Mutating an antibody Fv against a RelE/ParE family toxin

The target was a type II toxin-antitoxin system RelE/ParE family toxin from Flavobacterium: MRKLEFSERSLKEIRNTVDYLKVKWSERISDNFLKELKRNIDLIQINPELFPISEFEGLRKCVVSKQTSVFFIIKNNIVYIVSVFDTRQNPNKIKELKL

The starting Fv, with VH and VL each numbered sequentially: VH: EVQLVESGGGLVQPGGSLRLSCAASGFTFSNSRMNWVRQAPGKGLEWVGEIESKAQSYTTHYAESVKGRFTISRDDSKNSLYLQMNSLKTEDTAVYYCAREGWYFNYDYPEFTNDDPWGQGTTVTVSS VL: DIVMTQTPLSLSVTPGQPASISCKSSQSLVDSNGYIYLNWVLQKPGQSPQRLIYEASTRDSGVPDRFSGSGSGTDFTLKISRVEAEDVGVYYCMQTLTYYTFGQGTKLEIK

Structure prediction before any mutation:
Amino acid sequence: MRKLEFSERSLKEIRNTVDYLKVKWSERISDNFLKELKRNIDLIQINPELFPISEFEGLRKCVVSKQTSVFFIIKNNIVYIVSVFDTRQNPNKIKELKL
Amino acid sequence: EVQLVESGGGLVQPGGSLRLSCAASGFTFSNSRMNWVRQAPGKGLEWVGEIESKAQSYTTHYAESVKGRFTISRDDSKNSLYLQMNSLKTEDTAVYYCAREGWYFNYDYPEFTNDDPWGQGTTVTVSS
Amino acid sequence: DIVMTQTPLSLSVTPGQPASISCKSSQSLVDSNGYIYLNWVLQKPGQSPQRLIYEASTRDSGVPDRFSGSGSGTDFTLKISRVEAEDVGVYYCMQTLTYYTFGQGTKLEIK
């Protein structure tokens, strides 16, 4: 199993999404976001090559839900989470994605 | 190595007051909804109340048996949860636990958790 | 408020034999997304409670596979396939859908 690392961007995005969901929706919606995110990141850790290359150069994409996608790269024996994008935060910010 | 450590229990007379503390470590306390649960001698577990995180404005909710007498607060800068107990009754005699449950993300040591940490409890005895 | 009813309230079991504990809730513990807000908690003698199972059937890390949970809606079951001496204590079902509510507890003893 590959080592898992998170970019500063991805950590901020997770925090902002959790806080947004708690404020605008509920604790249960925030919990469900974290549960689904963990399930999919576990799948990435096990077999990252099954996930397609995205339209953003060098990044693989895992679709978690209609609202959430994970963008990552494989570095040696590390899965590096570049972004956790959730459309409920700010749908236009995906264009700023880079390695 | 999530830890919750309760303190502040003791012997108090009916009508008295007592303040319990819970020190938290090993997780991002400021993101967690926190709970107090108690257990009277020889009895089962009873929920006392909750306090939400800053994102939900620290909103509190209480069991009917303690509403108006107990106040839950928190200090995120000290990773501490508090239970102020006023107008104590003999029925409030119990071991008091702080607890949390659910899905959380630890930003200091990046990882997902679904855990149910409980402290060791602190004993409150209300008697003459 | 959600009421949790446990049966039986006491079990005396020969080591190596199975045990089964039932828990019924006054309301469904399944939300609109299909998530189940039912946990099983064990309190061993002289210890703090510790969770064994969450979401009705998911074992916590380090919990032996002889423990299994099942059920949905309002009816839930905890099974221990082969009871061991270390399993002694009081088992509670616990709902977390709306605040916390605990069943009365089931005391498990070795005979």

Every structure and change in binding described here was predicted by computation, and none was measured.

Step 1. VH Asn31Asp changed a CDR-H1 residue whose backbone hydrogen-bonded to target Lys22. The variant was predicted to be affinity-enhancing and became the running best. The aspartate kept that bond and added a salt bridge to target Arg15, so the gain probably came from adding a complementary charge without adding bulk.

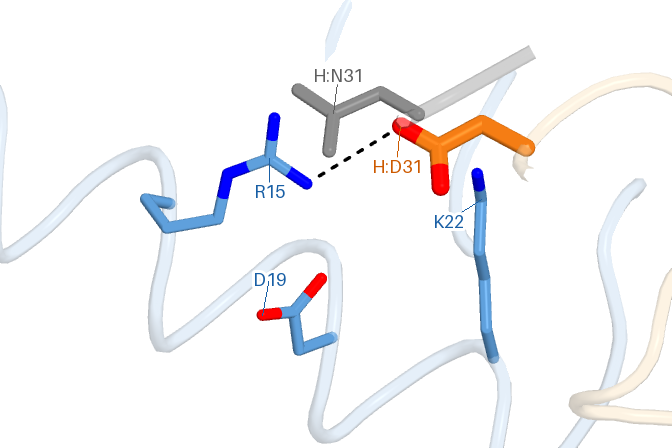
VH Asn31Asp beside target Arg15, Asp19 and Lys22, with the old side chain gray, the new one orange and target residues blue. Dashes in these pictures mark polar contacts in a single prediction; the description keeps to bonds found in a majority of the models.

Step 2. VH Ala55Pro and Gln56Ser came together in CDR-H2, where the alanine lay against target Lys22 and the glutamine only grazed target Lys22, Ser26 and Glu27. There was reason to expect stronger binding, and both were carried forward. VH Pro55 contacted target Asp19 and Lys22, while VH Ser56 hydrogen-bonded to target Glu27. Nearby, VH Ser53 gained hydrogen bonds to target Lys22 and Glu27. The loop seemed better seated, though this step could not separate the two mutations.

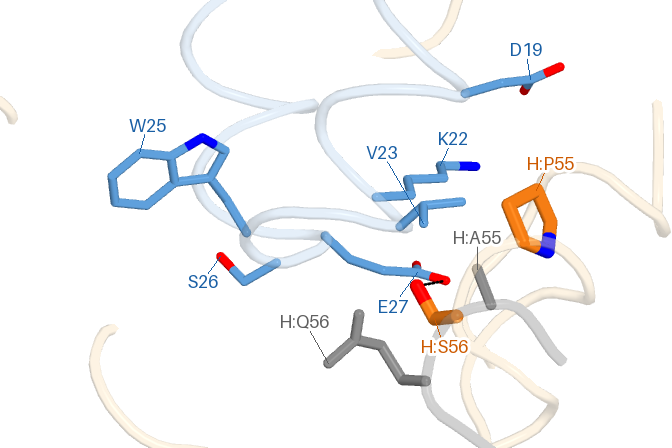
VH Ala55Pro and Gln56Ser with target Asp19, Lys22, Ser26 and Glu27.

Step 3. VH Ser53Tyr replaced the serine bonded to target Lys22 and Glu27. The modelled interaction was greatly weakened, and the mutation was dropped. The tyrosine hydrogen-bonded to target Asp19 and leaned on Lys22, but the serine's bonds vanished, as did the one from VH Ser56 to target Glu27. The ring was probably too large for this polar network.

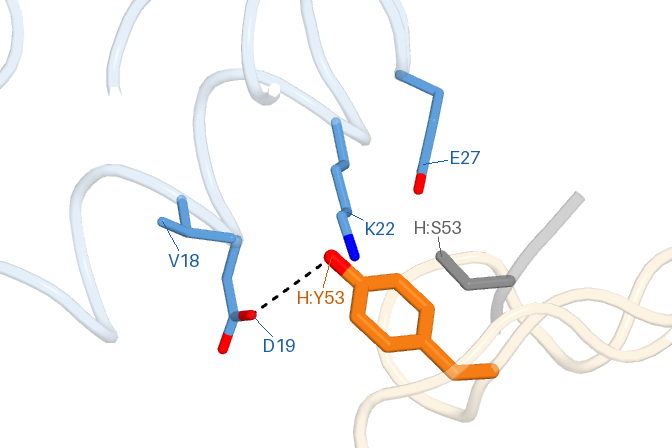
VH Ser53Tyr with target Val18, Asp19, Lys22 and Glu27.

Step 4. VH Ser56Tyr and Phe112Trp changed the serine bonded to target Glu27 and a CDR-H3 ring nestled among target Leu34, Leu37, Lys38 and Ile41. The pair was predicted to lower affinity sharply and was discarded. VH Tyr56 rested on target Lys22, giving up the Glu27 bond, while VH Trp112 reached target Phe6 and bonded to the Leu34 backbone. Either the lost bond or crowding by the larger rings could have been responsible.

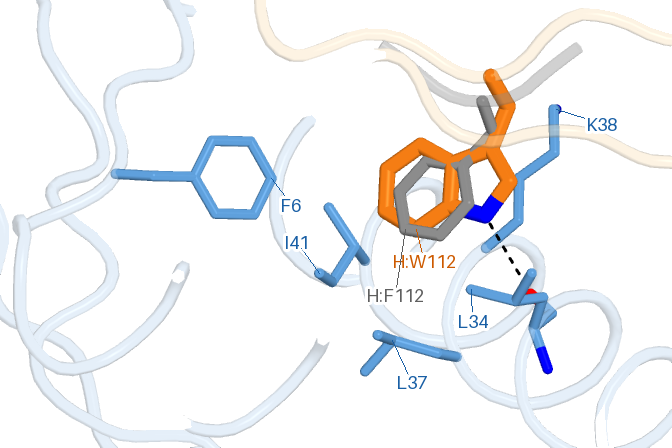
VH Phe112Trp with target Phe6, Leu34, Leu37, Lys38 and Ile41.

Step 5. VH Trp103Lys replaced a CDR-H3 residue that lay across target Asp31, Lys35 and Lys38 and bonded to that aspartate through its backbone. Binding was expected to be weaker, so the tryptophan stayed. The lysine touched only target Lys35. A thin, positive side chain was presumably a poor substitute for a broad ring next to two target lysines.

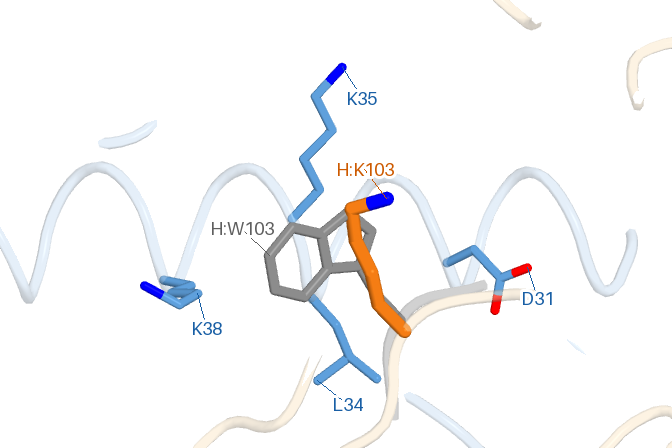
VH Trp103Lys with target Asp31, Leu34, Lys35 and Lys38.

Step 6. VH Trp103Lys was tried again with VH Pro110Tyr, at a proline that sat against target Phe6 and Leu11. The computed interaction was greatly weakened, and neither was kept. VH Lys103 touched target Asp31 and Lys35, with its charge close to the latter's, and VH Tyr110 retained the proline's partners. The loss exceeded that of the lysine alone, suggesting an added cost from the tyrosine, perhaps through altered loop shape.

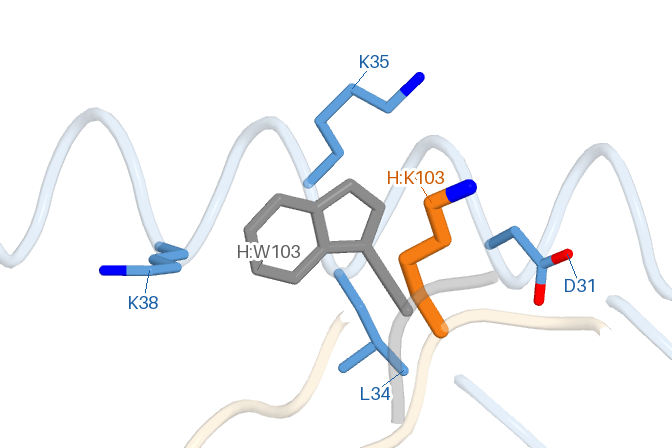
VH Trp103Lys in the double variant, with target Asp31, Leu34, Lys35 and Lys38.

Step 7. VH Arg33Lys and Glu52Lys changed an arginine that then only brushed target Glu27 and Arg28, and a glutamate lying against the like-charged target Glu27. The variant was predicted to be affinity-preserving, leaving the running best unchanged. VH Lys33 hardly reached target Glu27, and VH Lys52 touched it without a salt bridge. Removing the apparent repulsion brought no net benefit in this pairing.

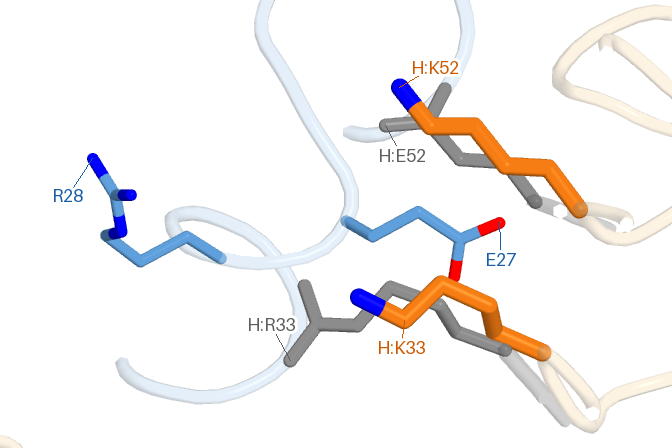
VH Arg33Lys and Glu52Lys with target Glu27 and Arg28.

Step 8. VH Tyr104Leu altered a CDR-H3 residue in marginal contact with target Leu34. There was reason to expect tighter binding, and the mutation joined the running best. The leucine's contact was equally marginal, but neighbouring VH Trp103 now settled against target Leu34. The benefit may have been indirect, with the smaller residue letting the tryptophan fit better.

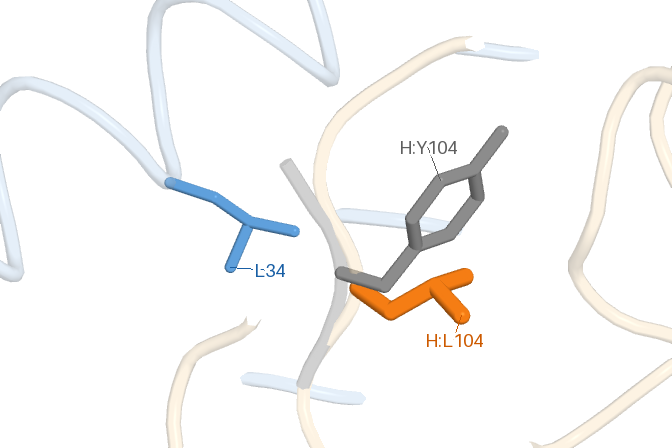
VH Tyr104Leu with target Leu34.

Step 9. VH Asp31Trp replaced the aspartate that paired with target Arg15 and bonded through its backbone to target Lys22. The modelled interaction was much weaker, so the aspartate remained. The tryptophan kept the backbone bond and covered target Val18 and Asp19, but the salt bridge was gone. As in step 1, negative charge appeared to be what mattered here.

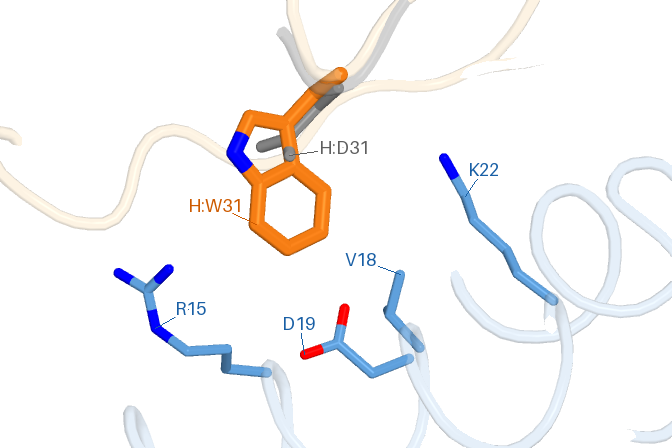
VH Asp31Trp with target Arg15, Val18, Asp19 and Lys22.

Step 10. VH Tyr109Arg changed a CDR-H3 residue with no consistent target contact. Predicted affinity was about the same, and the mutation was not adopted. The arginine found no lasting partner either, suggesting that this position contributed little to the interface.

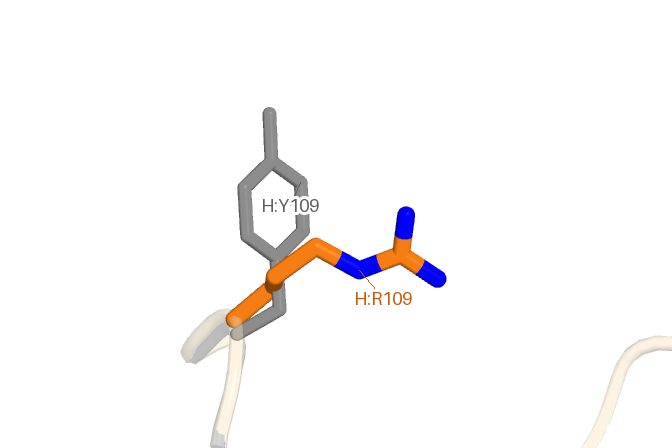
VH Tyr109Arg, with no target residue close enough to draw.

Step 11. VH Pro55Ala reverted the proline that touched target Asp19 and Lys22. Binding was expected to be neither stronger nor weaker, and the proline stayed. The alanine kept only the target Lys22 contact. Since the proline seemed dispensable, VH Gln56Ser was the likelier source of the gain in step 2.

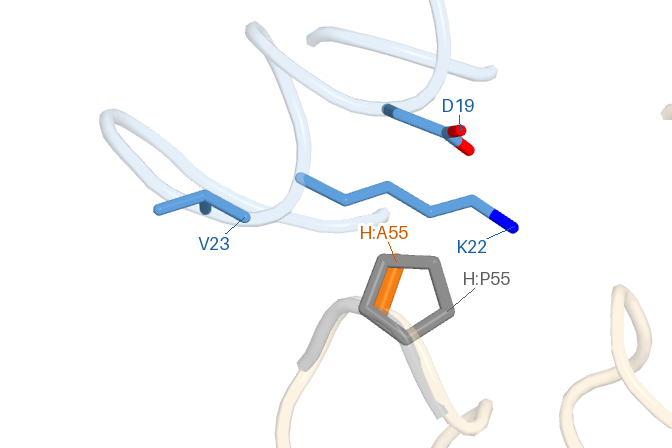
VH Pro55Ala with target Asp19, Lys22 and Val23.

Step 12. VL Tyr35Phe removed the hydroxyl from a CDR-L1 ring that lay against target Asn32, Lys35 and Glu36 and hydrogen-bonded to Glu36. The computed interaction was preserved, and the running best kept its tyrosine. The phenylalanine lost the bond but held all the packing, so the hydroxyl probably added little.

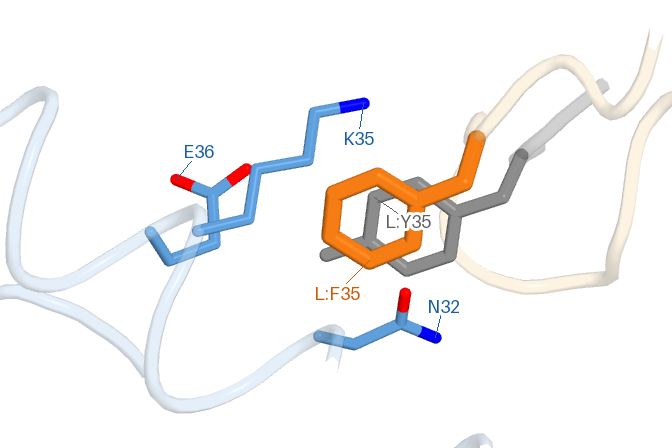
VL Tyr35Phe with target Asn32, Lys35 and Glu36.

Step 13. VH Pro110Trp and VL Tyr35Glu changed the proline on target Phe6 and Leu11 and the tyrosine on target Asn32, Lys35 and Glu36. The pair was predicted to be strongly affinity-lowering and was dropped. No reliable bound arrangement emerged, so contacts could not explain the loss. Excess bulk at VH 110 and a negative charge near target Glu36 were both plausible causes.

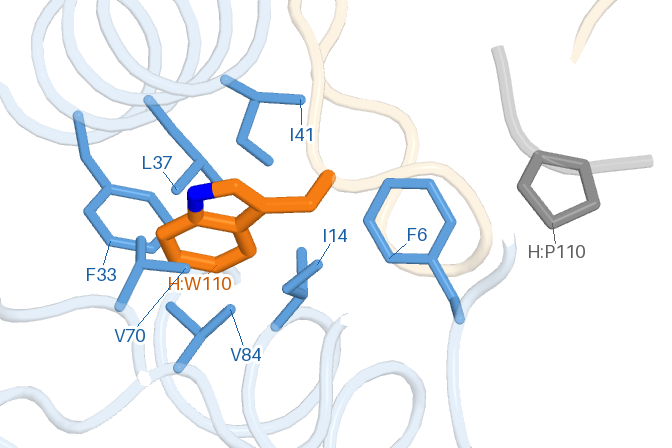
VH Pro110Trp laid onto the earlier design's pose, with target residues including Phe6, Ile14, Phe33, Leu37 and Ile41.

Step 14. VH Arg33Glu reversed the charge of an arginine that, in the running best, now formed salt bridges with target Glu27 and Asp31. There was reason to expect far weaker binding, and the arginine stayed. The variant could not be placed on the target with confidence. Repulsion from those two carboxylates was a reasonable guess, consistent with lysine being tolerated in step 7.

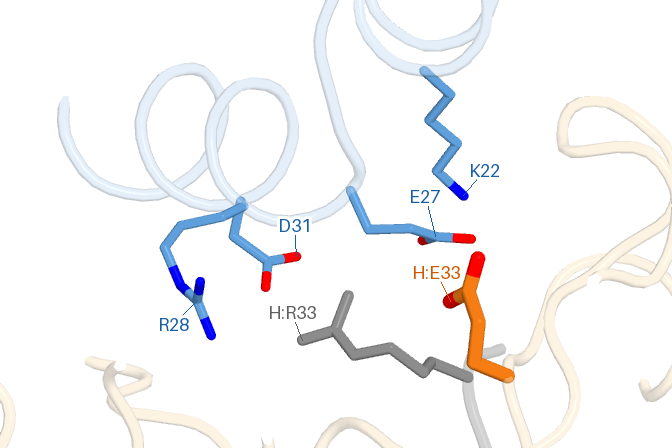
VH Arg33Glu laid onto the earlier design's pose, with target Lys22, Glu27, Arg28 and Asp31.

Step 15. VH Glu52Lys and Ser53Gln changed the glutamate beside target Glu27 and the serine bonded to target Lys22 and Glu27. The modelled interaction was severely weakened, and both were rejected. The Fv took a different pose, in which VH Lys52 paired with target Glu8 and VH Gln53 had no stable partner. Steps 3 and 7 pointed toward loss of the serine as the cause, although the glutamine was never tried alone.

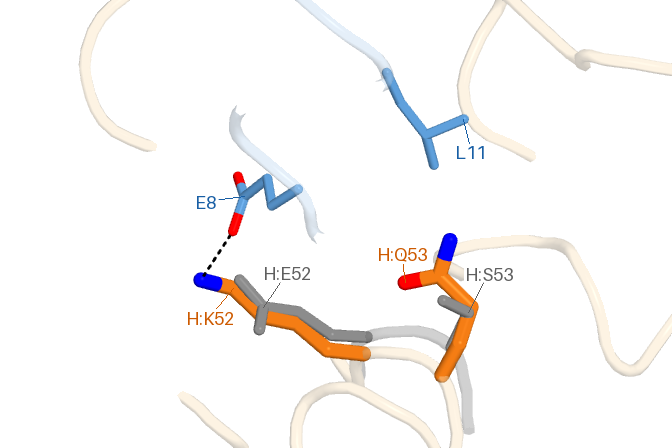
VH Glu52Lys and Ser53Gln with target Glu8 and Leu11, the old binder laid onto the new pose.

Step 16. VH Phe112Ile replaced the ring among target Leu34, Leu37, Lys38 and Ile41. The variant was predicted to preserve affinity and was not taken forward. The isoleucine lost target Ile41 but kept the rest, suggesting that a smaller hydrophobic side chain was enough.

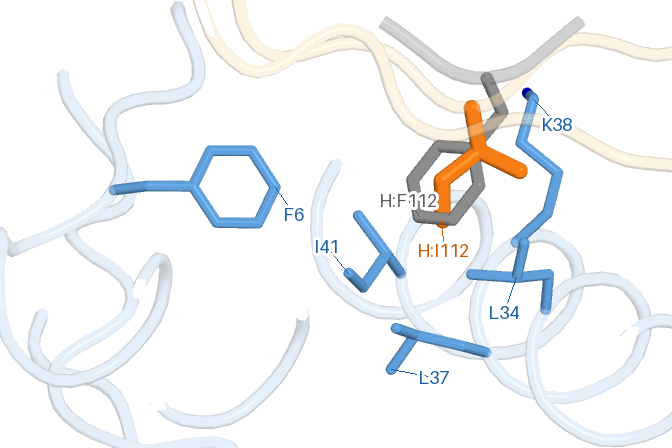
VH Phe112Ile with target Phe6, Leu34, Leu37, Lys38 and Ile41.

The overall best was the design from step 8, carrying VH Asn31Asp, Ala55Pro, Gln56Ser and Tyr104Leu. It was predicted to bind far better than the starting Fv, with a confidently modelled interface: VH: EVQLVESGGGLVQPGGSLRLSCAASGFTFSDSRMNWVRQAPGKGLEWVGEIESKPSSYTTHYAESVKGRFTISRDDSKNSLYLQMNSLKTEDTAVYYCAREGWLFNYDYPEFTNDDPWGQGTTVTVSS VL: DIVMTQTPLSLSVTPGQPASISCKSSQSLVDSNGYIYLNWVLQKPGQSPQRLIYEASTRDSGVPDRFSGSGSGTDFTLKISRVEAEDVGVYYCMQTLTYYTFGQGTKLEIK

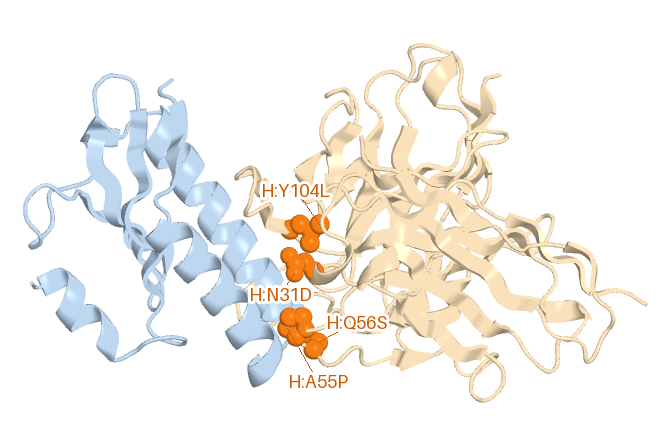
The final complex, with the target pale blue, the binder pale orange and the side chains that differ from the start as orange spheres.

On the target's polar patch, the predictions favored an aspartate at VH 31 for target Arg15, a positive residue at VH 33 near target Glu27 and Asp31, and small hydrogen-bonding serines at VH 53 and 56 around target Lys22 and Glu27. Proline and alanine both suited VH 55.

In CDR-H3, they favored tryptophan at VH 103, leucine over tyrosine at VH 104, proline at VH 110, and phenylalanine or isoleucine at VH 112. Either tyrosine or phenylalanine served at VL 35. VH Phe105 and Tyr107 and VL Tyr37, Glu55 and Leu97 also contacted the target but were never varied.

The predictions argued against a negative charge at VH 33, lysine at VH 103, and large side chains at VH 31 or 53. Bulky aromatic replacements at VH 56, 110 and 112 and glutamate at VL 35 also looked unfavorable, though each was seen only alongside another mutation.